# Nanobody replacements against a Lacticaseibacillus Mg2+ and Co2+ transporter

A loop aspartate, offering both a negative charge and hydrogen-bond acceptors, marks this site on a truncated Mg2+ and Co2+ transporter protein from Lacticaseibacillus. All structures and binding effects described here are computed, not measured.

Target sequence, possibly a single domain: MITCYQIQKQRNVQVATDDQANWIRVQSPLPQELQTLATKYGLPKTYVDAALDQHENARVEGLNPADDVPGLIVLRYPIEMTNEMGFRQFNTVPLTMILLADRVITVMDHPLQAFDDLAEQKLSPKPEEFALELLWRVLH

Starting nanobody (VHH): EVQLVESGGGLVQAGGSLGLSCSASGLNVRYNIMGWYRQAPGKQREFVARITSGGTINYADTVKGRFTISRDNAKNTVYLQMNSLKPEDTAVYYCSSERRFRERYWGQGTLVTVSS

A model of the two together, with the target as the first chain:
């Protein structure tokens, strides 16, 4: 599922298409959905593979603008689940952030209430800044 | 080293058409916000058109409907097609790029003269 937001100074607006958005939120994607975005935005194959790999390690790539590639941030996010025995347990799922000049793409193969909440809250309209706000919320 | 090299400028009669190109080296136009600006004699540089990494296009109101920005990622080149030219369009036209973290680069410019 792809949800597109335009993060604005006064409010955030959900928009119909990714080309109108500065935050493209990809949740539990079919591989075709992510591949379509990757072709459109020229995302490196290794970034797509990382976003689809449930076992991908936390890492960063391309954060220096002079690298002339999109930025990549991969985190392991803890998710509480109930096992078949009825006990609470925590697993981790990857959260991938891809930084382009004018937008951020986030990919997670799980719902994330923190992002639902942030989509309704004031964020900086600058992609490099609201990406850090998203990251900060995830880490705390 | 980043270089943006404009070409295609020249003299054209009012009502005519002209195509500009901007060849980039040292950056990939695919990942950058690419744009065209212009500066008439004695005036400040003004925005003309831009195309984002995702293909979103914006125009200045004064050129909307007459100018078309486009991009060829394989050739690492950005274009500005100018139709229905007016004497007011006379200016030096500059190609620009903006990377993440707001690094901006400029070409040397190409002169467009529109005669009455």
């Amino acid at each position: 599922m792809i949800t597109c937001y335009q993060i604005q100074k006064q409010r955030n607006v959900q928009v119909a298409t990714d080309d109108q958005a500065n935050w493209i939120r990809v949740q539990s994607p079919l591989p075709q959905e992510l591949q379509t975005l990757a072709t459109k935005y020229g995302l490196p194959k290794t970034y797509v593979d990382a976003a689809l790999d449930q076992h991908e390690n936390a890492r960063v790539e391309g954060l220096n603008p002079a690298d002339d590639v999109p930025g990549l941030i991969v985190l392991r996010y803890p998710i509480e689940m109930t096992n078949e025995m009825g006990f609470r347990q925590f697993n981790t799922v990857p959260l991938t952030m891809i930084l382009l000049a004018d937008r951020v793409i986030t990919v997670m193969d799980h719902p994330l209430q923190a992002f639902d909440d942030l989509a309704e809250q004031k964020l900086s309209p600058k992609p490099e800044e609201f990406a850090l706000e998203l990251l900060w919320r995830v880490l705390h | 080293e980043v270089q943006l090299v404009e070409s295609g400028g020249g003299l054209v009669q009012a009502g005519g058409s002209l195509g500009l190109s901007c060849s980039a080296s040292g950056l990939n136009v695919r990942y950058n916000i690419m744009g065209w600006y212009r500066q008439a004699p004695g005036k400040q540089r003004e925005f003309v058109a831009r195309i984002t990494s995702g293909g979103t296009i914006n125009y200045a109101d004064t050129v909307k409907g007459r100018f078309t920005i486009s991009r060829d990622n394989a050739k690492n080149t950005v274009y500005l097609q100018m139709n229905s030219l007016k004497p007011e369009d006379t200016a030096v036209y500059y190609c620009s790029s903006e990377r993440r973290f707001r690094e901006r680069y400029w070409g040397q410019g190409t002169l467009v003269t529109v005669s009455s």

Numbering runs sequentially along each chain, not by an antibody scheme, and the aspartate is target D68. Each variant is built on and compared with the template, the best design so far.

Variant 1. The replacement is R to N at position 99, in CDR3, where the arginine forms a salt bridge with target D68. Predicted affinity increases sharply, and this variant becomes the template. The asparagine only grazes target D68 and A101, but binder N32 now hydrogen-bonds to D68 and binder F101 reaches target L63. The shorter side chain may let the surrounding loops settle better.

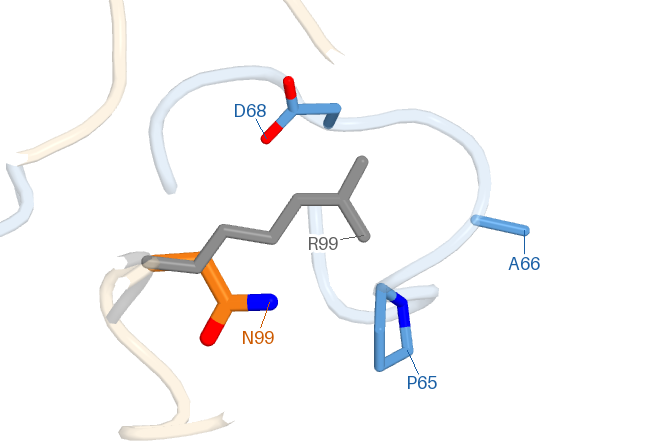
R to N at position 99, with the old side chain gray, the new one orange, and target P65, A66 and D68 blue. These views use one predicted model apiece and draw its polar contacts as dashes; the description keeps to bonds found in a majority of the models.

Variant 2. N to L at position 28 (CDR1) comes with G to A at position 54 (CDR2). The asparagine's backbone hydrogen-bonds to target D68, and the glycine brushes target Y41, D102 and R103. Predicted affinity decreases. Leucine keeps the backbone bond and alanine presses against Y41 and R103, while binder R30 loses target T39 and G42. The added methyl may displace the binder, though either replacement could be responsible.

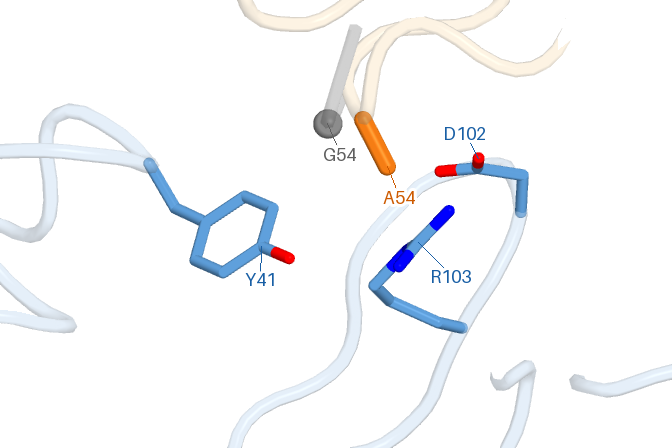
G to A at position 54, beside target Y41, D102 and R103.

Variant 3. Y to L at position 31 replaces a CDR1 ring that lies against target G42, V69 and P70 and hydrogen-bonds to the G42 backbone. The result is a decrease in predicted affinity. Leucine retains only P70, probably because it lacks the ring's reach and hydroxyl.

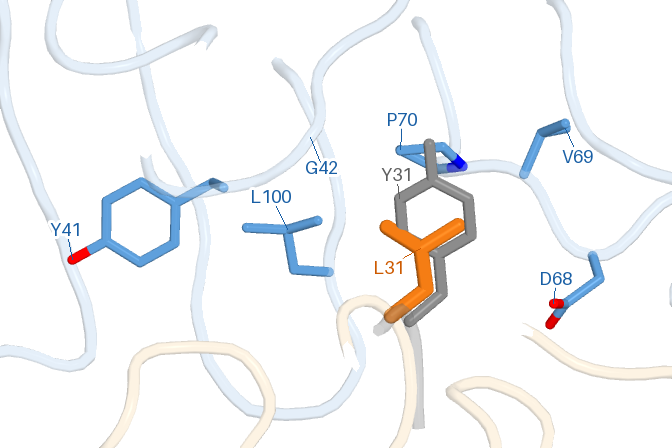
Y to L at position 31, with target G42, V69 and P70.

Variant 4. R to T at position 100 changes a CDR3 arginine that hydrogen-bonds to the backbone of target G62 and V69 and rests on target L99, L100 and A101. Predicted affinity decreases steeply. No reliable pose emerges, so contacts cannot explain the loss, but threonine is plausibly too short to span these partners.

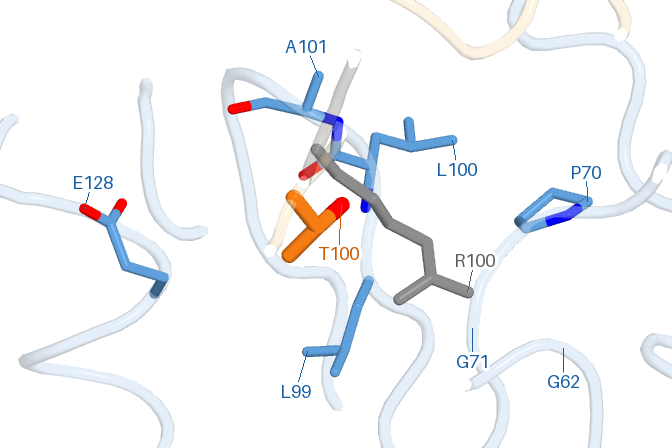
R to T at position 100, with target G62, L99, L100 and A101.

Variant 5. Y to R at position 31 is paired with T to S at position 52 (CDR2). The tyrosine covers target G42, V69 and P70, and the threonine touches and hydrogen-bonds to target D102. A large decrease in predicted affinity follows. Serine preserves the D102 contacts. Arginine bonds to the backbone of target G42 and D68 but packs only against P70, and binder R100 loses its bond to V69. Losing the ring is the likelier cause, though it is not isolated here.

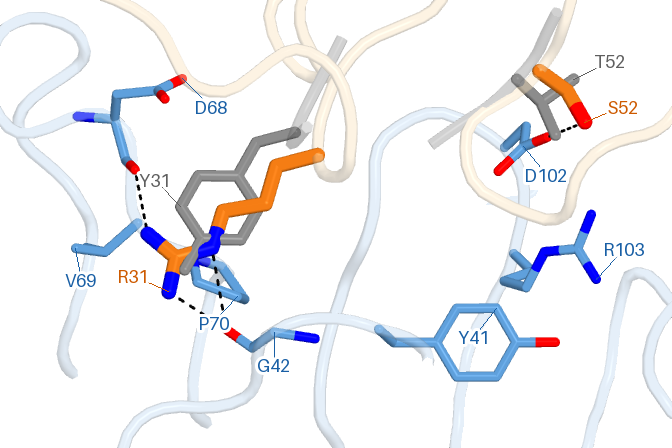
Y to R at position 31 and T to S at position 52, with target G42, P70 and D102.

Variant 6. Y to R at position 31 now accompanies N to I at position 99. The tyrosine spans target G42, V69 and P70, while the asparagine skims target D68 and A101. Predicted affinity decreases greatly. Arginine forms a salt bridge with D68 and isoleucine meets target P65, but binder N32 and T52 lose their hydrogen bonds to target D68 and D102, respectively. The new contacts apparently cannot make up for these bonds and the ring.

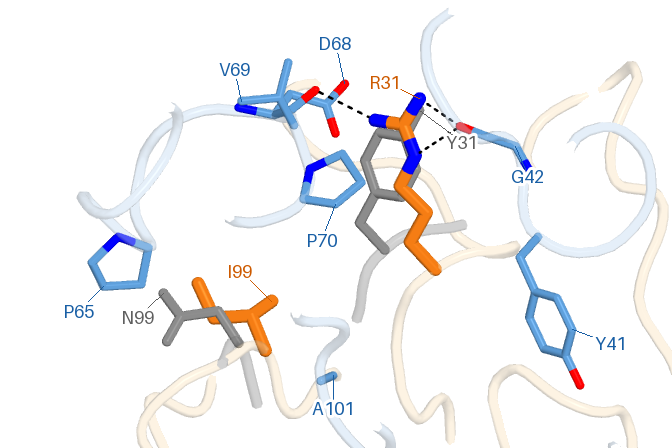
Y to R at position 31 and N to I at position 99, with target P65, D68 and P70.

Variant 7. The replacement is R to L at position 102, in CDR3, where arginine bonds to the backbone of target A101 and pairs with target E128. Predicted affinity decreases by a wide margin. Leucine finds no lasting contact. Binder R100 takes up the salt bridge to E128, which suggests that one arginine cannot do the work of both.

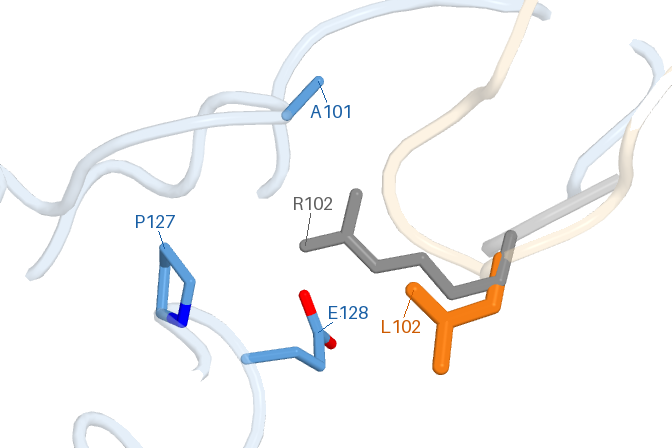
R to L at position 102, near target A101, P127 and E128.

Variant 8. G to E at position 54 joins E to Y at position 103 (CDR3). Both old residues make only faint contact, the glycine with target Y41, D102 and R103, and the glutamate with target P65. The pair strongly decreases predicted affinity. The binder cannot be placed with confidence, so crowding at position 54 or repulsion from D102 remains a guess.

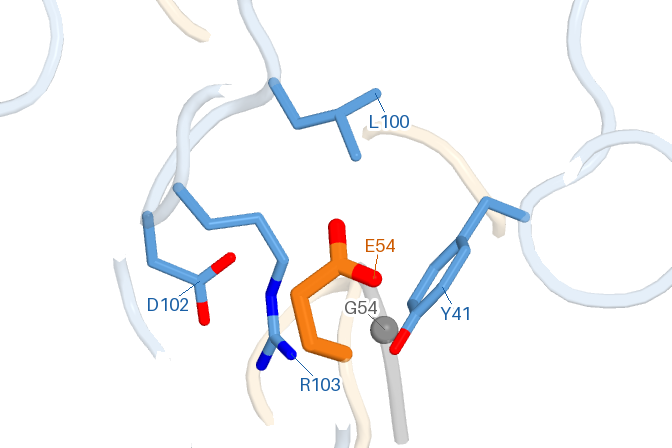
G to E at position 54, with target Y41, D102 and R103.

Variant 9. F to L at position 101 and R to G at position 102 alter neighbors in CDR3. The phenylalanine lies on target L63 and P65, and the arginine engages target A101 and E128. Predicted affinity decreases sharply. Leucine touches P65 and E128, glycine holds nothing steadily, and binder N32 loses target D68. Given variant 7, removing the arginine could be enough to explain this.

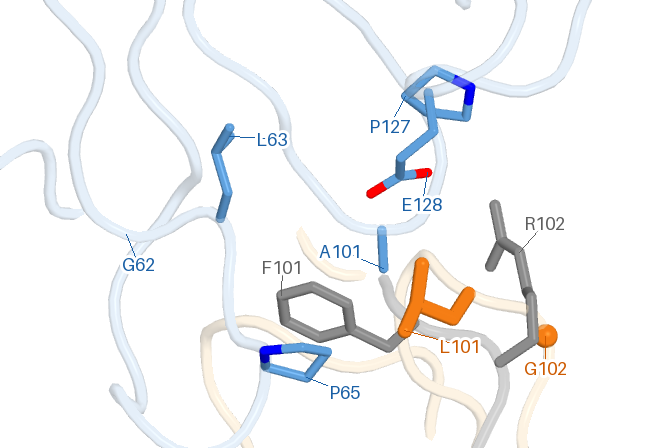
F to L at position 101 and R to G at position 102, with target L63, P65 and E128.

Variant 10. F to Y at position 101 comes with E to I at position 103. The ring sits against target L63 and P65, and the glutamate just reaches P65. There is a decrease in predicted affinity. Tyrosine keeps P65 but trades packing on L63 for a hydrogen bond to its backbone, and isoleucine has no stable partner. Nonpolar contact may suit L63 better, but the two effects are not separated.

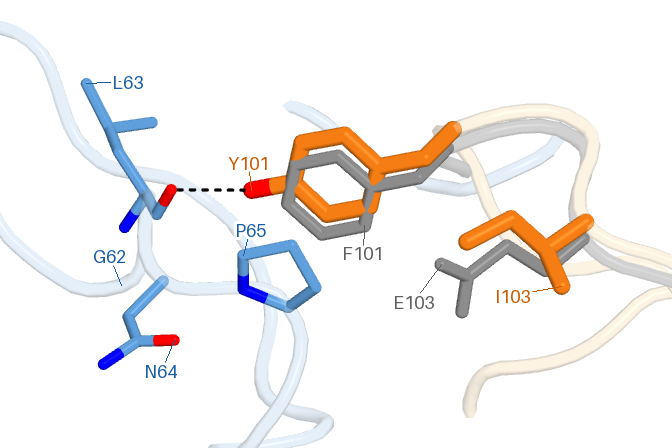
F to Y at position 101 and E to I at position 103, with target L63 and P65.

Variant 11. L to I at position 27 (CDR1) is combined with R to S at position 100. The leucine grazes target D68, whereas the arginine contacts target G62, V69 and L99 through A101. Predicted affinity decreases heavily. There is no dependable pose to inspect, but variant 4 points to the missing arginine as the likely cause.

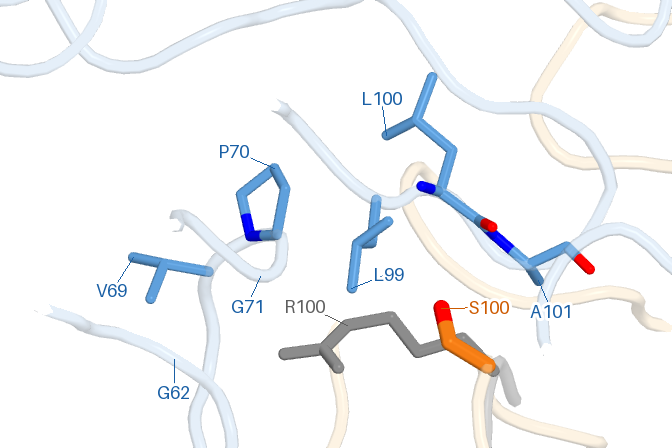
R to S at position 100, with target G62, V69 and L99 through A101.

Variant 12. S to Y at position 53 and G to D at position 54 both fall in CDR2. The serine hydrogen-bonds to target D102, and the glycine lightly touches target Y41, D102 and R103. Together they bring a large decrease in predicted affinity. The modelled complex is too uncertain to show why, though added bulk and an acid near D102 may fit poorly.

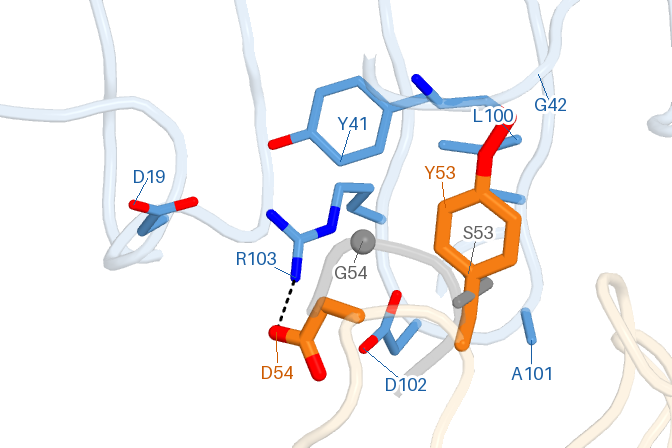
S to Y at position 53 and G to D at position 54, with target Y41, D102 and R103.

Variant 13. N to R at position 28 and N to H at position 32 change two CDR1 residues that hydrogen-bond to target D68, the first through its backbone. Predicted affinity increases, and both replacements enter the template. Both positions still bond to D68, and arginine adds a salt bridge to it plus hydrogen bonds to the backbone of target D67 and D68. Positive charge probably suits this acidic stretch, although histidine may also contribute.

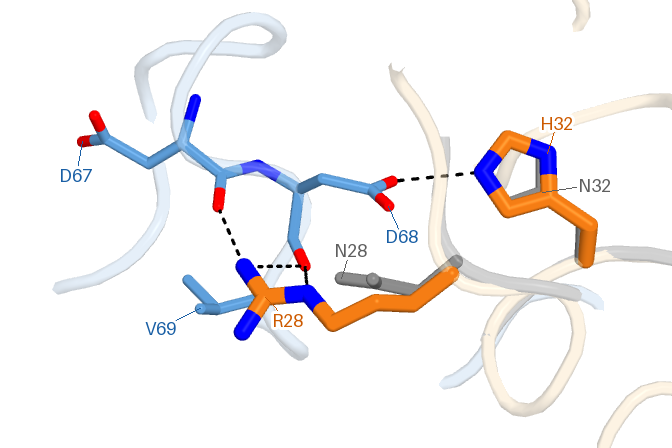
N to R at position 28 and N to H at position 32, with target D67 and D68.

Variant 14. The replacement is R to L at position 100, where the template's arginine bonds to the backbone of target G62 and lies along target L99, L100 and A101. Predicted affinity decreases greatly. Leucine keeps only L99 and A101, suggesting that hydrophobic contact without arginine's length and polar tip is insufficient.

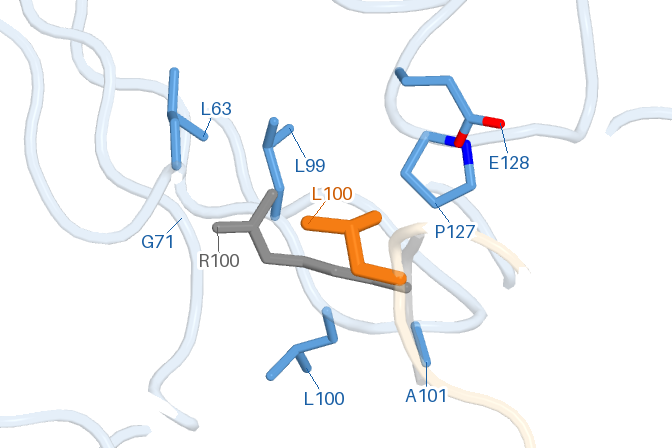
R to L at position 100, with target L99, L100 and A101.

Variant 15. R to H at position 100 accompanies E to Q at position 103. The arginine holds target G62 and L99 through A101, and the glutamate brushes target P65. A steep decrease in predicted affinity results. Histidine keeps the G62 bond but leaves L99 through A101 for target P70, while glutamine rests on P65. Read with variant 14, this suggests that position 100 must supply the bond and the packing together.

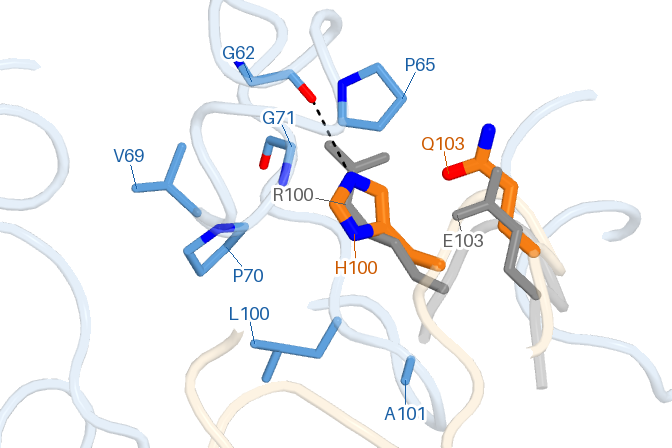
R to H at position 100 and E to Q at position 103, with target G62, P65 and P70.

Variant 16. T to L at position 52 and S to V at position 53 replace two CDR2 hydroxyl residues. Both hydrogen-bond to target D102, and the threonine also bonds to target R103. The pair increases predicted affinity and is carried into the template. Leucine hardly contacts the target, but valine fits against target Y41 and D102 and bonds to D102 through its backbone. This packing may outweigh the lost polar bonds, which compete with water, though neither replacement is tested alone.

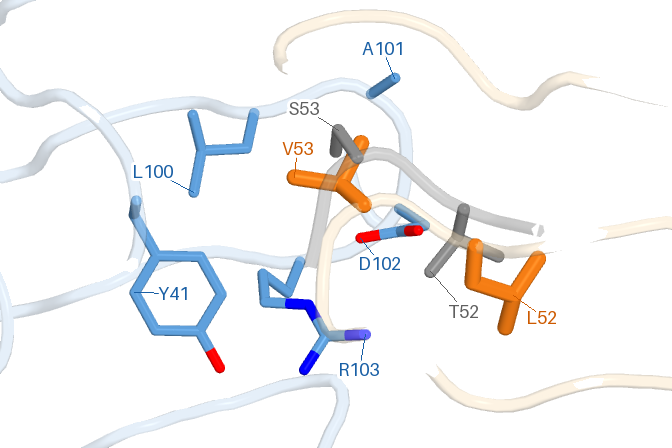
T to L at position 52 and S to V at position 53, with target Y41, D102 and R103.

Variant 17. G to L at position 54 is paired with E to D at position 103. The glycine skims target D19, K40, Y41, D102 and R103, and the glutamate grazes target P65. Predicted affinity decreases sharply. Aspartate stays as peripheral as glutamate, while leucine presses on Y41 and R103 and binder R30 loses its bond to target T39. As in variant 2, a side chain at position 54 may push CDR1 out of place.

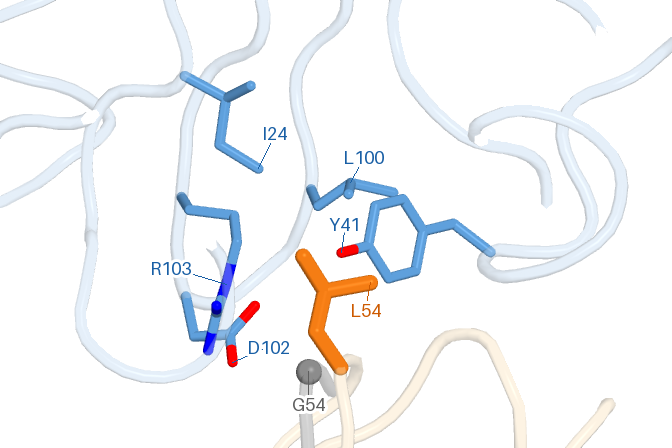
G to L at position 54, with target Y41, D102 and R103.

The best design is variant 16, with predicted affinity far above that of the start and a confidently modelled interface. It carries R28, H32, L52, V53 and N99.

Final sequence: EVQLVESGGGLVQAGGSLGLSCSASGLRVRYHIMGWYRQAPGKQREFVARILVGGTINYADTVKGRFTISRDNAKNTVYLQMNSLKPEDTAVYYCSSENRFRERYWGQGTLVTVSS

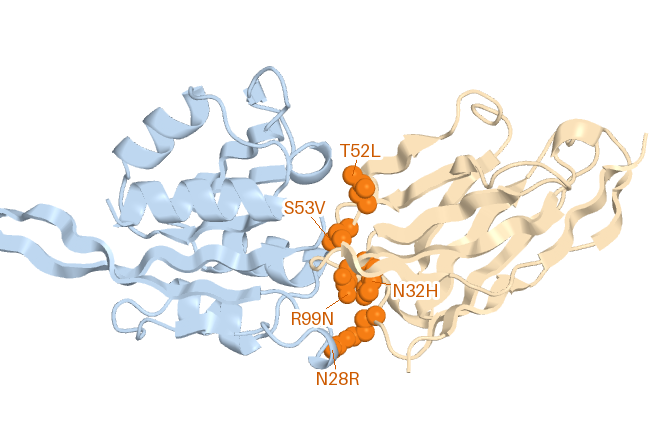
The final complex, with the target pale blue, the binder pale orange, and side chains that differ from the start as orange spheres.

In the binder's CDR3, the predictions favor arginine at position 100, long enough to lie along target L99 through A101 and bond to G62, and another at position 102 for target E128. They prefer asparagine to arginine at position 99. Phenylalanine at position 101 appears to suit target L63 and P65, though it is only ever replaced alongside another residue.

In CDR1, they favor tyrosine at position 31 over target G42, V69 and P70, with arginine at position 28 and histidine at position 32 as a pair around target D68. In CDR2, they favor leucine and valine together at positions 52 and 53, the valine against target Y41.

The predictions argue against shortening the arginines at positions 100 and 102 or removing the ring at position 31. They also favor leaving glycine at position 54, since every variant with a side chain there decreases predicted affinity, although each includes a second replacement.